# Side-chain changes in a minibinder against acylneuraminate cytidylyltransferase

A tryptophan on a helix near the C-terminus marks the site studied here on bacterial acylneuraminate cytidylyltransferase. The binder has 74 residues and three helices.

Target sequence: MAIIGLVPARGGSKGIPGKNLVACGGQPLISHSIVAARDAARIDRVVVSTDDPGIADVARQWGAEVPFLRPERLSSDDAPMLGVVQHALEWLMSEGSNVDALVLLQPTSPLRRGCHIDAAVELFFRTKATSVVSVVEVPHRFHPISVLISDNGLLRPYLPHAPAVARRQDKPPVYARNGPAILVCAPATLISGSLYGDRCVAFPMSHRESVDVDDMEDLALADWLMQRQSS

Starting binder: MSDSDSSDDYFEFFDDVYERLEEDFGIGDGDSDIDDEDEVEEVLEEIAEEMAGDDEEERESILRKFIKLYFILR

All structures and outcomes are computed, and none is confirmed by experiment. Residues numbered above 74 belong to the target, and all others named here belong to the binder.

Initially, binder helix 1 lies against Ala220, Leu221 and Trp224, helix 2 meets His140 and Arg141, and helix 3 reaches His207 and the acidic Glu217 and Asp218. Each candidate is made from, and compared with, the best design so far, called the template.

(1) Carrying Ser7 to Met and Glu41 to Tyr, the binder forms a stronger predicted interaction than the template. Met7 gives helix 1 new contacts with Ala220 and Asp223, while Tyr41 in helix 2 stays against Arg141 without the former salt bridge. Added packing may explain the gain, although neither mutation is isolated. Both are kept.

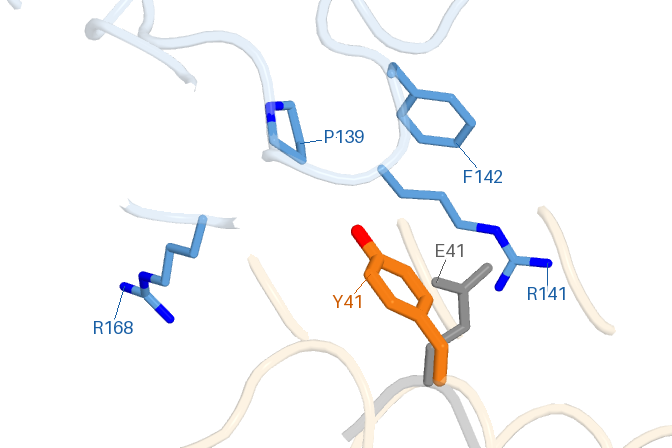
Glu41 to Tyr, with the old side chain gray, the new one orange, and target Pro139, Arg141, Phe142 and Arg168 blue. Each close-up shows one of several predicted models, with close polar atoms joined by dashes; the text goes by what most predictions agree on, which may be fewer bonds.

(2) If Tyr10 to Gly and Phe14 to Leu are made, the binder is predicted to bind far worse. These helix 1 rings together cover Met216, Glu217, Ala220, Leu221 and Trp224. The candidate cannot be placed reliably, perhaps because that cover shrinks or glycine loosens the helix.

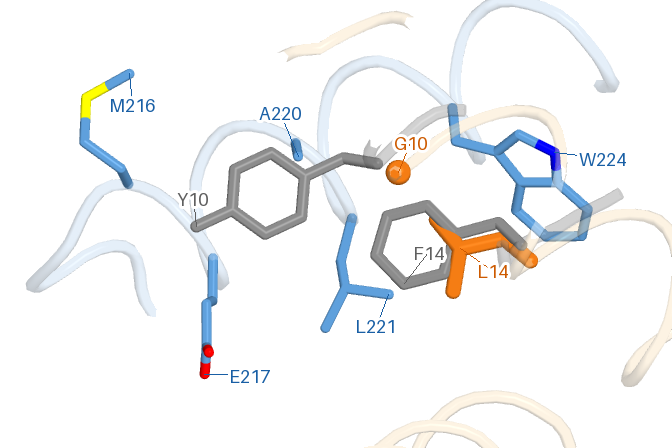
Tyr10 to Gly and Phe14 to Leu beside target Met216, Glu217, Ala220, Leu221 and Trp224.

(3) The Asp15 to Leu variant is expected to bind far less tightly than the template. From helix 1, Asp15 hydrogen-bonds to Trp224 and forms a salt bridge with Arg228. Leucine can do neither, which probably explains why no dependable binding mode emerges.

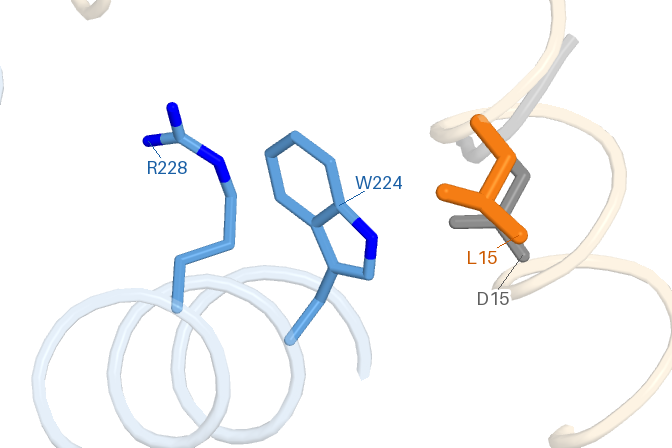
Asp15 to Leu near target Trp224 and Arg228.

(4) With Phe11 to Leu and Phe71 to His, the modelled interaction roughly matches the template's. Leu11 in helix 1 retains Ala220 and Trp224 but loses Asp223, and His71 in helix 3 still meets Pro139 and His207. Neither position appears to require phenylalanine. The template is unchanged.

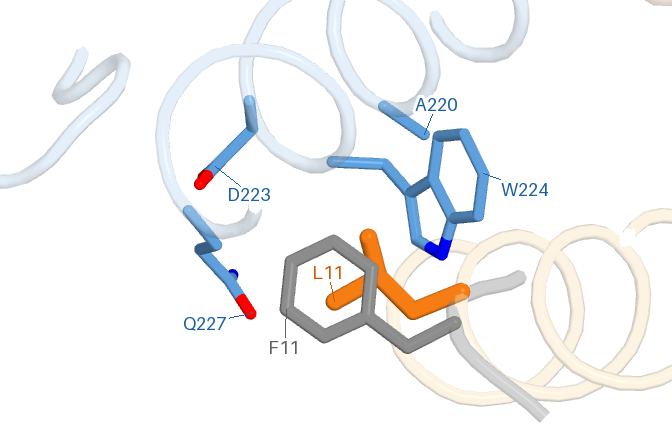
Phe11 to Leu with target Ala220, Asp223, Trp224 and Gln227.

(5) If Leu69 to Gln and Phe71 to Leu are made in helix 3, predicted binding is far worse. Leu69 only grazes Leu221 and Trp224, while Phe71 rests on Pro139 and His207. The candidate's placement is uncertain, and the loss cannot be assigned to either mutation.

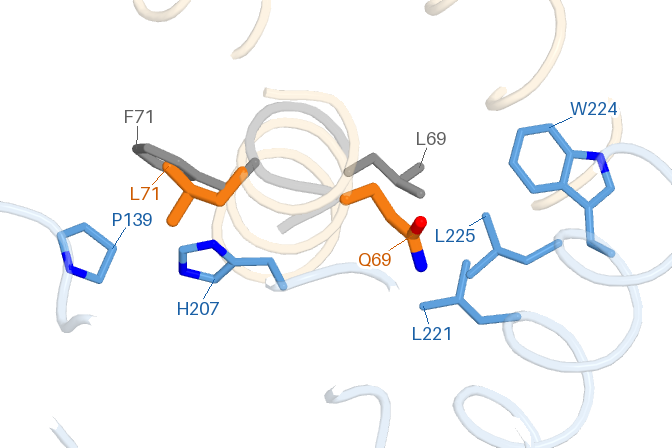
Leu69 to Gln and Phe71 to Leu, overlaid on the earlier pose, with target Pro139, His207, Leu221 and Trp224.

(6) The variant with Tyr18 to Arg and Phe71 to Glu is expected to bind more tightly. Arg18 in helix 1 stays on Trp224, and Glu71 stays on Pro139 and His207. Elsewhere, salt bridges appear between Glu37 and Arg168 and between Lys65 and Asp215, so the benefit may be indirect. Both mutations enter the template.

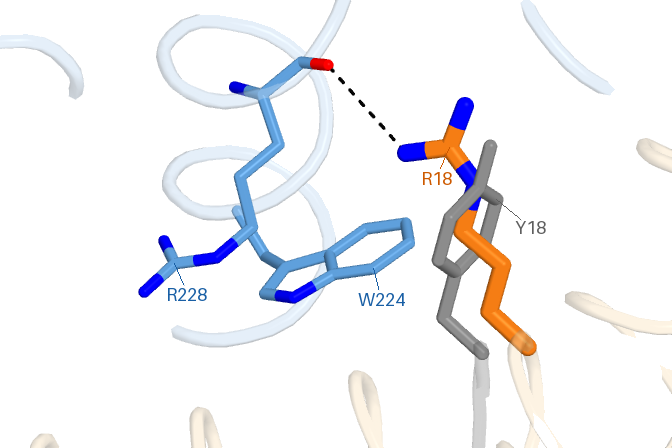
Tyr18 to Arg beside target Trp224 and Arg228.

(7) Carrying Arg18 to Trp and Ile72 to Lys, the binder forms a far weaker predicted interaction. In the template, Arg18 lies on Trp224, and Ile72 of helix 3 nestles against His207, Arg208 and Leu225. No reliable complex results. A charge may suit the Ile72 niche poorly, although the bulk of Trp18 could also contribute.

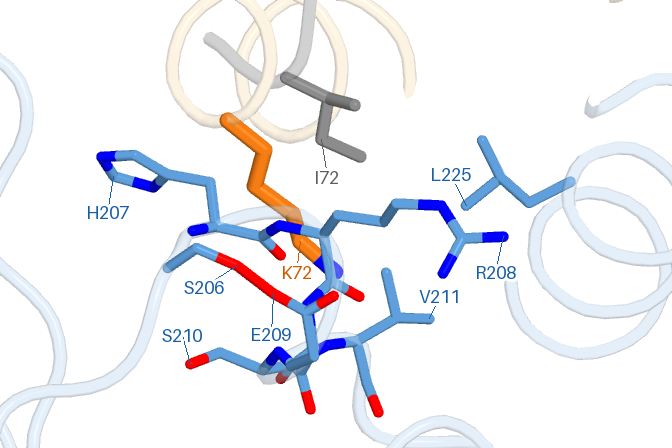
Ile72 to Lys, overlaid on the earlier pose, near target His207, Arg208, Val211 and Leu225.

(8) If Tyr10 to Leu and Ser61 to Thr are made, modelled binding is much worse. Leu10 still touches Glu217 and Ala220 but loses Met216 and the hydrogen bond to Glu217. In helix 3, Thr61 gives up only marginal contacts with Asp215 and Glu217, making the missing tyrosine the likelier, though unproven, cause.

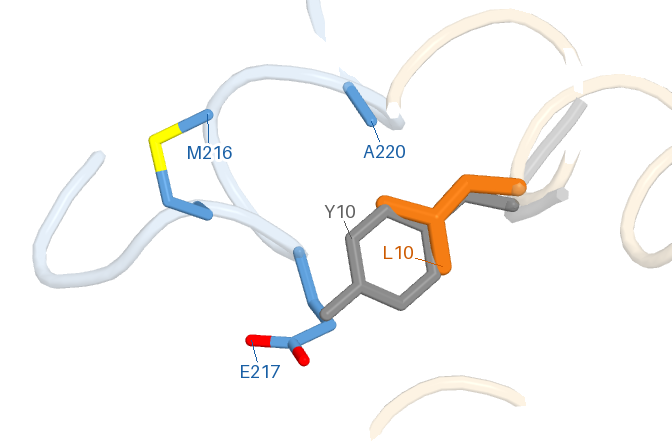
Tyr10 to Leu with target Met216, Glu217 and Ala220.

(9) The Phe11 to Asp variant is predicted to bind less tightly. Asp11 keeps the Trp224 contact but no longer packs against Ala220 or Asp223. Its carboxylate sits close to that of Asp223, which suggests repulsion.

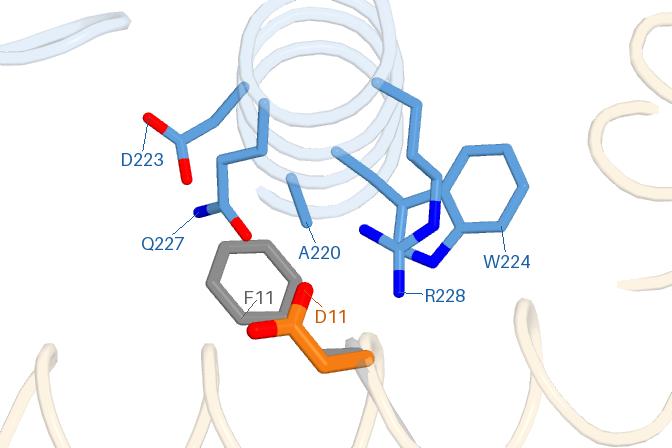
Phe11 to Asp near target Ala220, Asp223 and Trp224.

(10) With Asp3 to Gly and Phe14 to Tyr, the computed interaction is far weaker. Loop position 3 has no lasting target contact in either form. Tyr14 retains Ala220, Leu221 and Trp224 and hydrogen-bonds to the Glu217 backbone, but Lys65 loses Asp218 and Leu69 loses Leu221. Accommodating the hydroxyl may disturb helix 3.

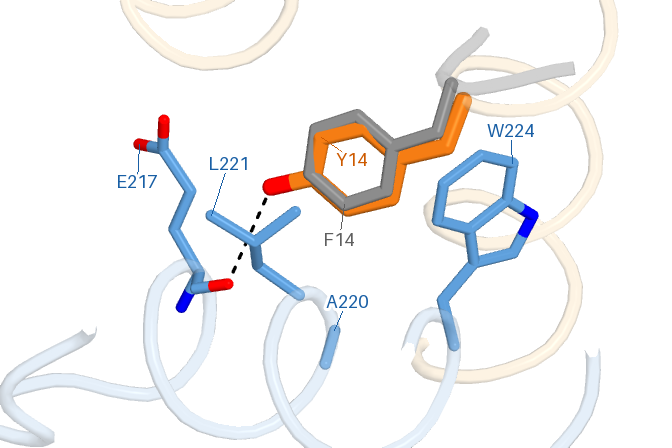
Phe14 to Tyr among target Glu217, Ala220, Leu221 and Trp224.

(11) If Arg74 to Phe is made, the binder is expected to bind far worse. The mutation removes a terminal positive charge near Arg168, which would seem helpful, and Phe74 finds no stable partner. These local contacts do not explain the result, though the loss of the Lys65 salt bridges to Asp215 and Asp218 may contribute.

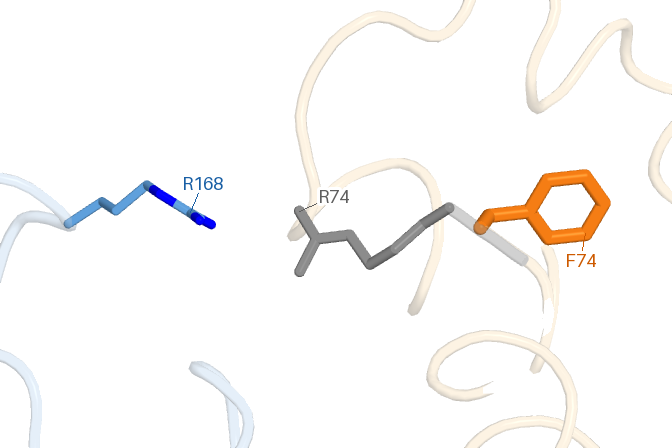
Arg74 to Phe with target Arg168.

(12) The variant with Glu71 to Ile and Ile72 to Gln is predicted to bind far less tightly. The original pair holds helix 3 against Pro139, His207, Arg208 and Leu225, and the candidate has no well-defined placement. As in candidate 7, a polar residue at position 72 is a plausible cause, but it is not tested alone.

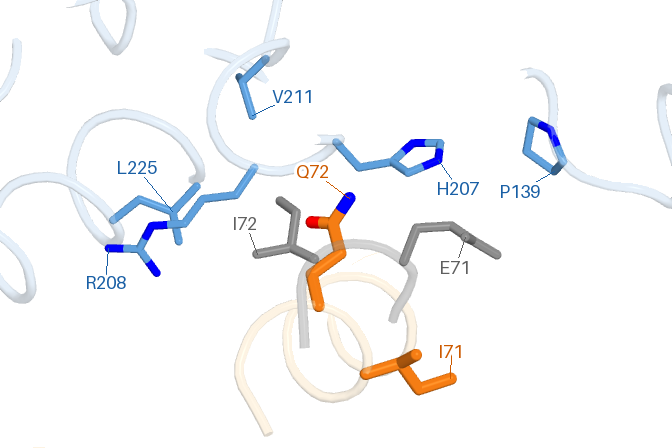
Glu71 to Ile and Ile72 to Gln near target Pro139, His207, Arg208 and Leu225.

(13) Carrying Phe11 to Ala, the binder forms a predicted interaction about equal to the template's. Packing against Ala220, Asp223 and Trp224 dwindles to a light touch on Trp224, while Met7 gains Leu219. The ring appears dispensable, which supports charge as the problem in candidate 9. The template keeps Phe11.

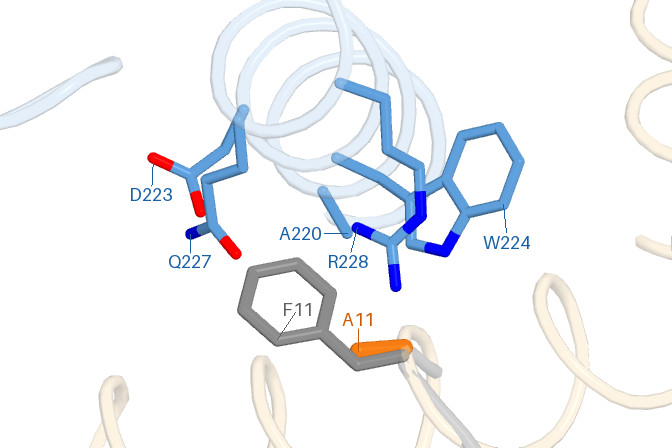
Phe11 to Ala beside target Ala220, Asp223 and Trp224.

(14) If Lys65 to His is made, predicted binding is worse. This helix 3 position still lies against Glu217 and Asp218, but its salt bridges to Asp215 and Asp218 become hydrogen bonds. A mostly neutral histidine probably complements this acidic patch less well.

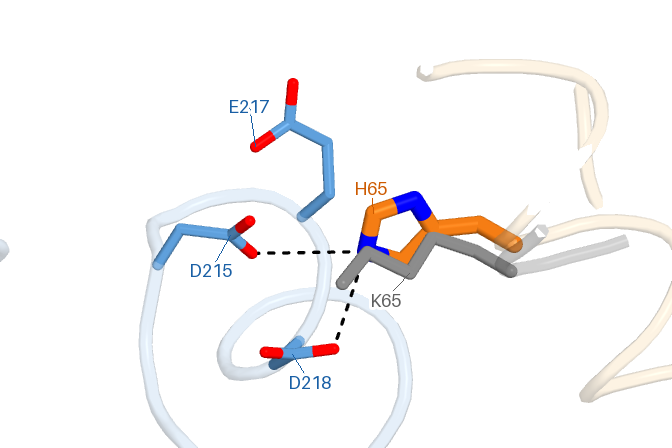
Lys65 to His with target Asp215, Glu217 and Asp218.

(15) The Lys68 to Leu variant is expected to bind more tightly. Helix 3 trades a salt bridge with Asp218 for packing against His207 and Leu221. Burying nonpolar surface appears to be worth more here, perhaps because Lys65 already pairs with Asp218. The mutation is kept.

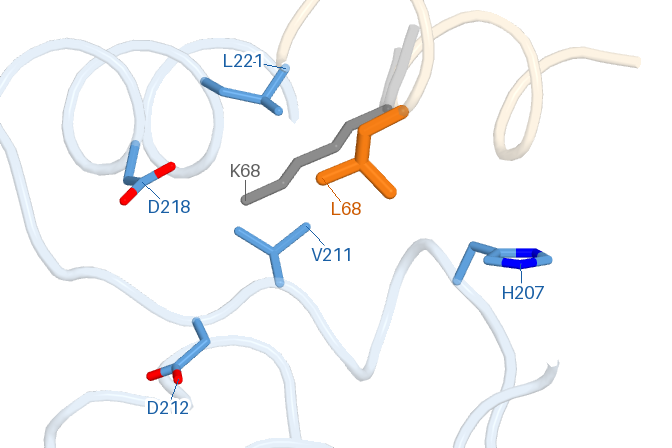
Lys68 to Leu among target His207, Val211, Asp218 and Leu221.

(16) With Phe11 to Ala and Glu50 to Ser, the modelled interaction is about as strong as the template's. Phe11 contacts Asp223, Trp224, Gln227 and Arg228, whereas Ala11 only brushes Trp224. Position 50 in helix 2 has no persistent target contact before or after. Neither mutation is adopted.

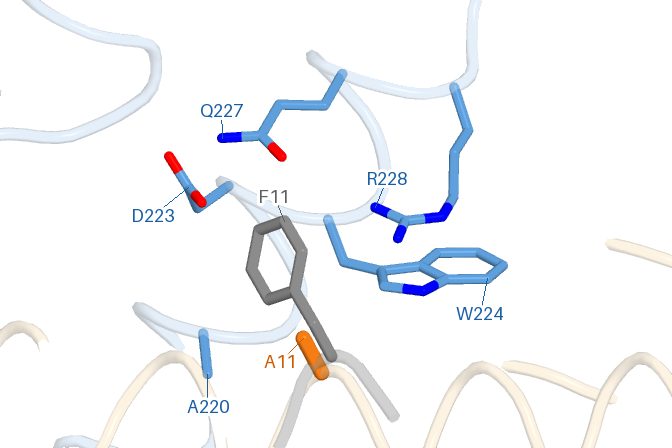
Phe11 to Ala near target Asp223, Trp224, Gln227 and Arg228.

Candidate 15 is the best design overall, with far better predicted binding than the start. It carries Ser7 to Met, Tyr18 to Arg, Glu41 to Tyr, Lys68 to Leu and Phe71 to Glu.

Final binder: MSDSDSMDDYFEFFDDVRERLEEDFGIGDGDSDIDDEDEVYEVLEEIAEEMAGDDEEERESILRKFILLYEILR

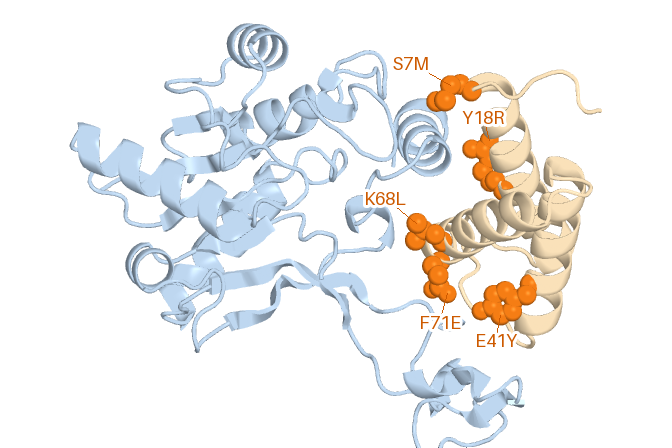
The final complex, with the target pale blue, the binder pale orange and side chains that differ from the start as orange spheres.

The predictions favor a binder that covers target Ala220, Leu221 and Trp224 with nonpolar groups and matches the charges on either side. On helix 1, this means Tyr10, Phe14 and an aspartate at position 15 to engage Trp224 and Arg228. On helix 3, it means a positive Lys65 facing Asp215 and Asp218, with aliphatic Leu68 and Ile72 near His207. Single mutations support Asp15, Lys65, Leu68 and, for unclear reasons, the terminal Arg74. The evidence for Tyr10, Phe14, Leu69 and Ile72, like that for the adopted Met7, Arg18, Tyr41 and Glu71, comes from paired changes.

Binder position 11 can be large or small, but an acid there, beside target Asp223, is disfavored. The predictions also argue against removing the charge at 15 or 65 and, less directly, against smaller side chains at 10 and 14, a hydroxyl on the ring at 14, and polar residues at 72.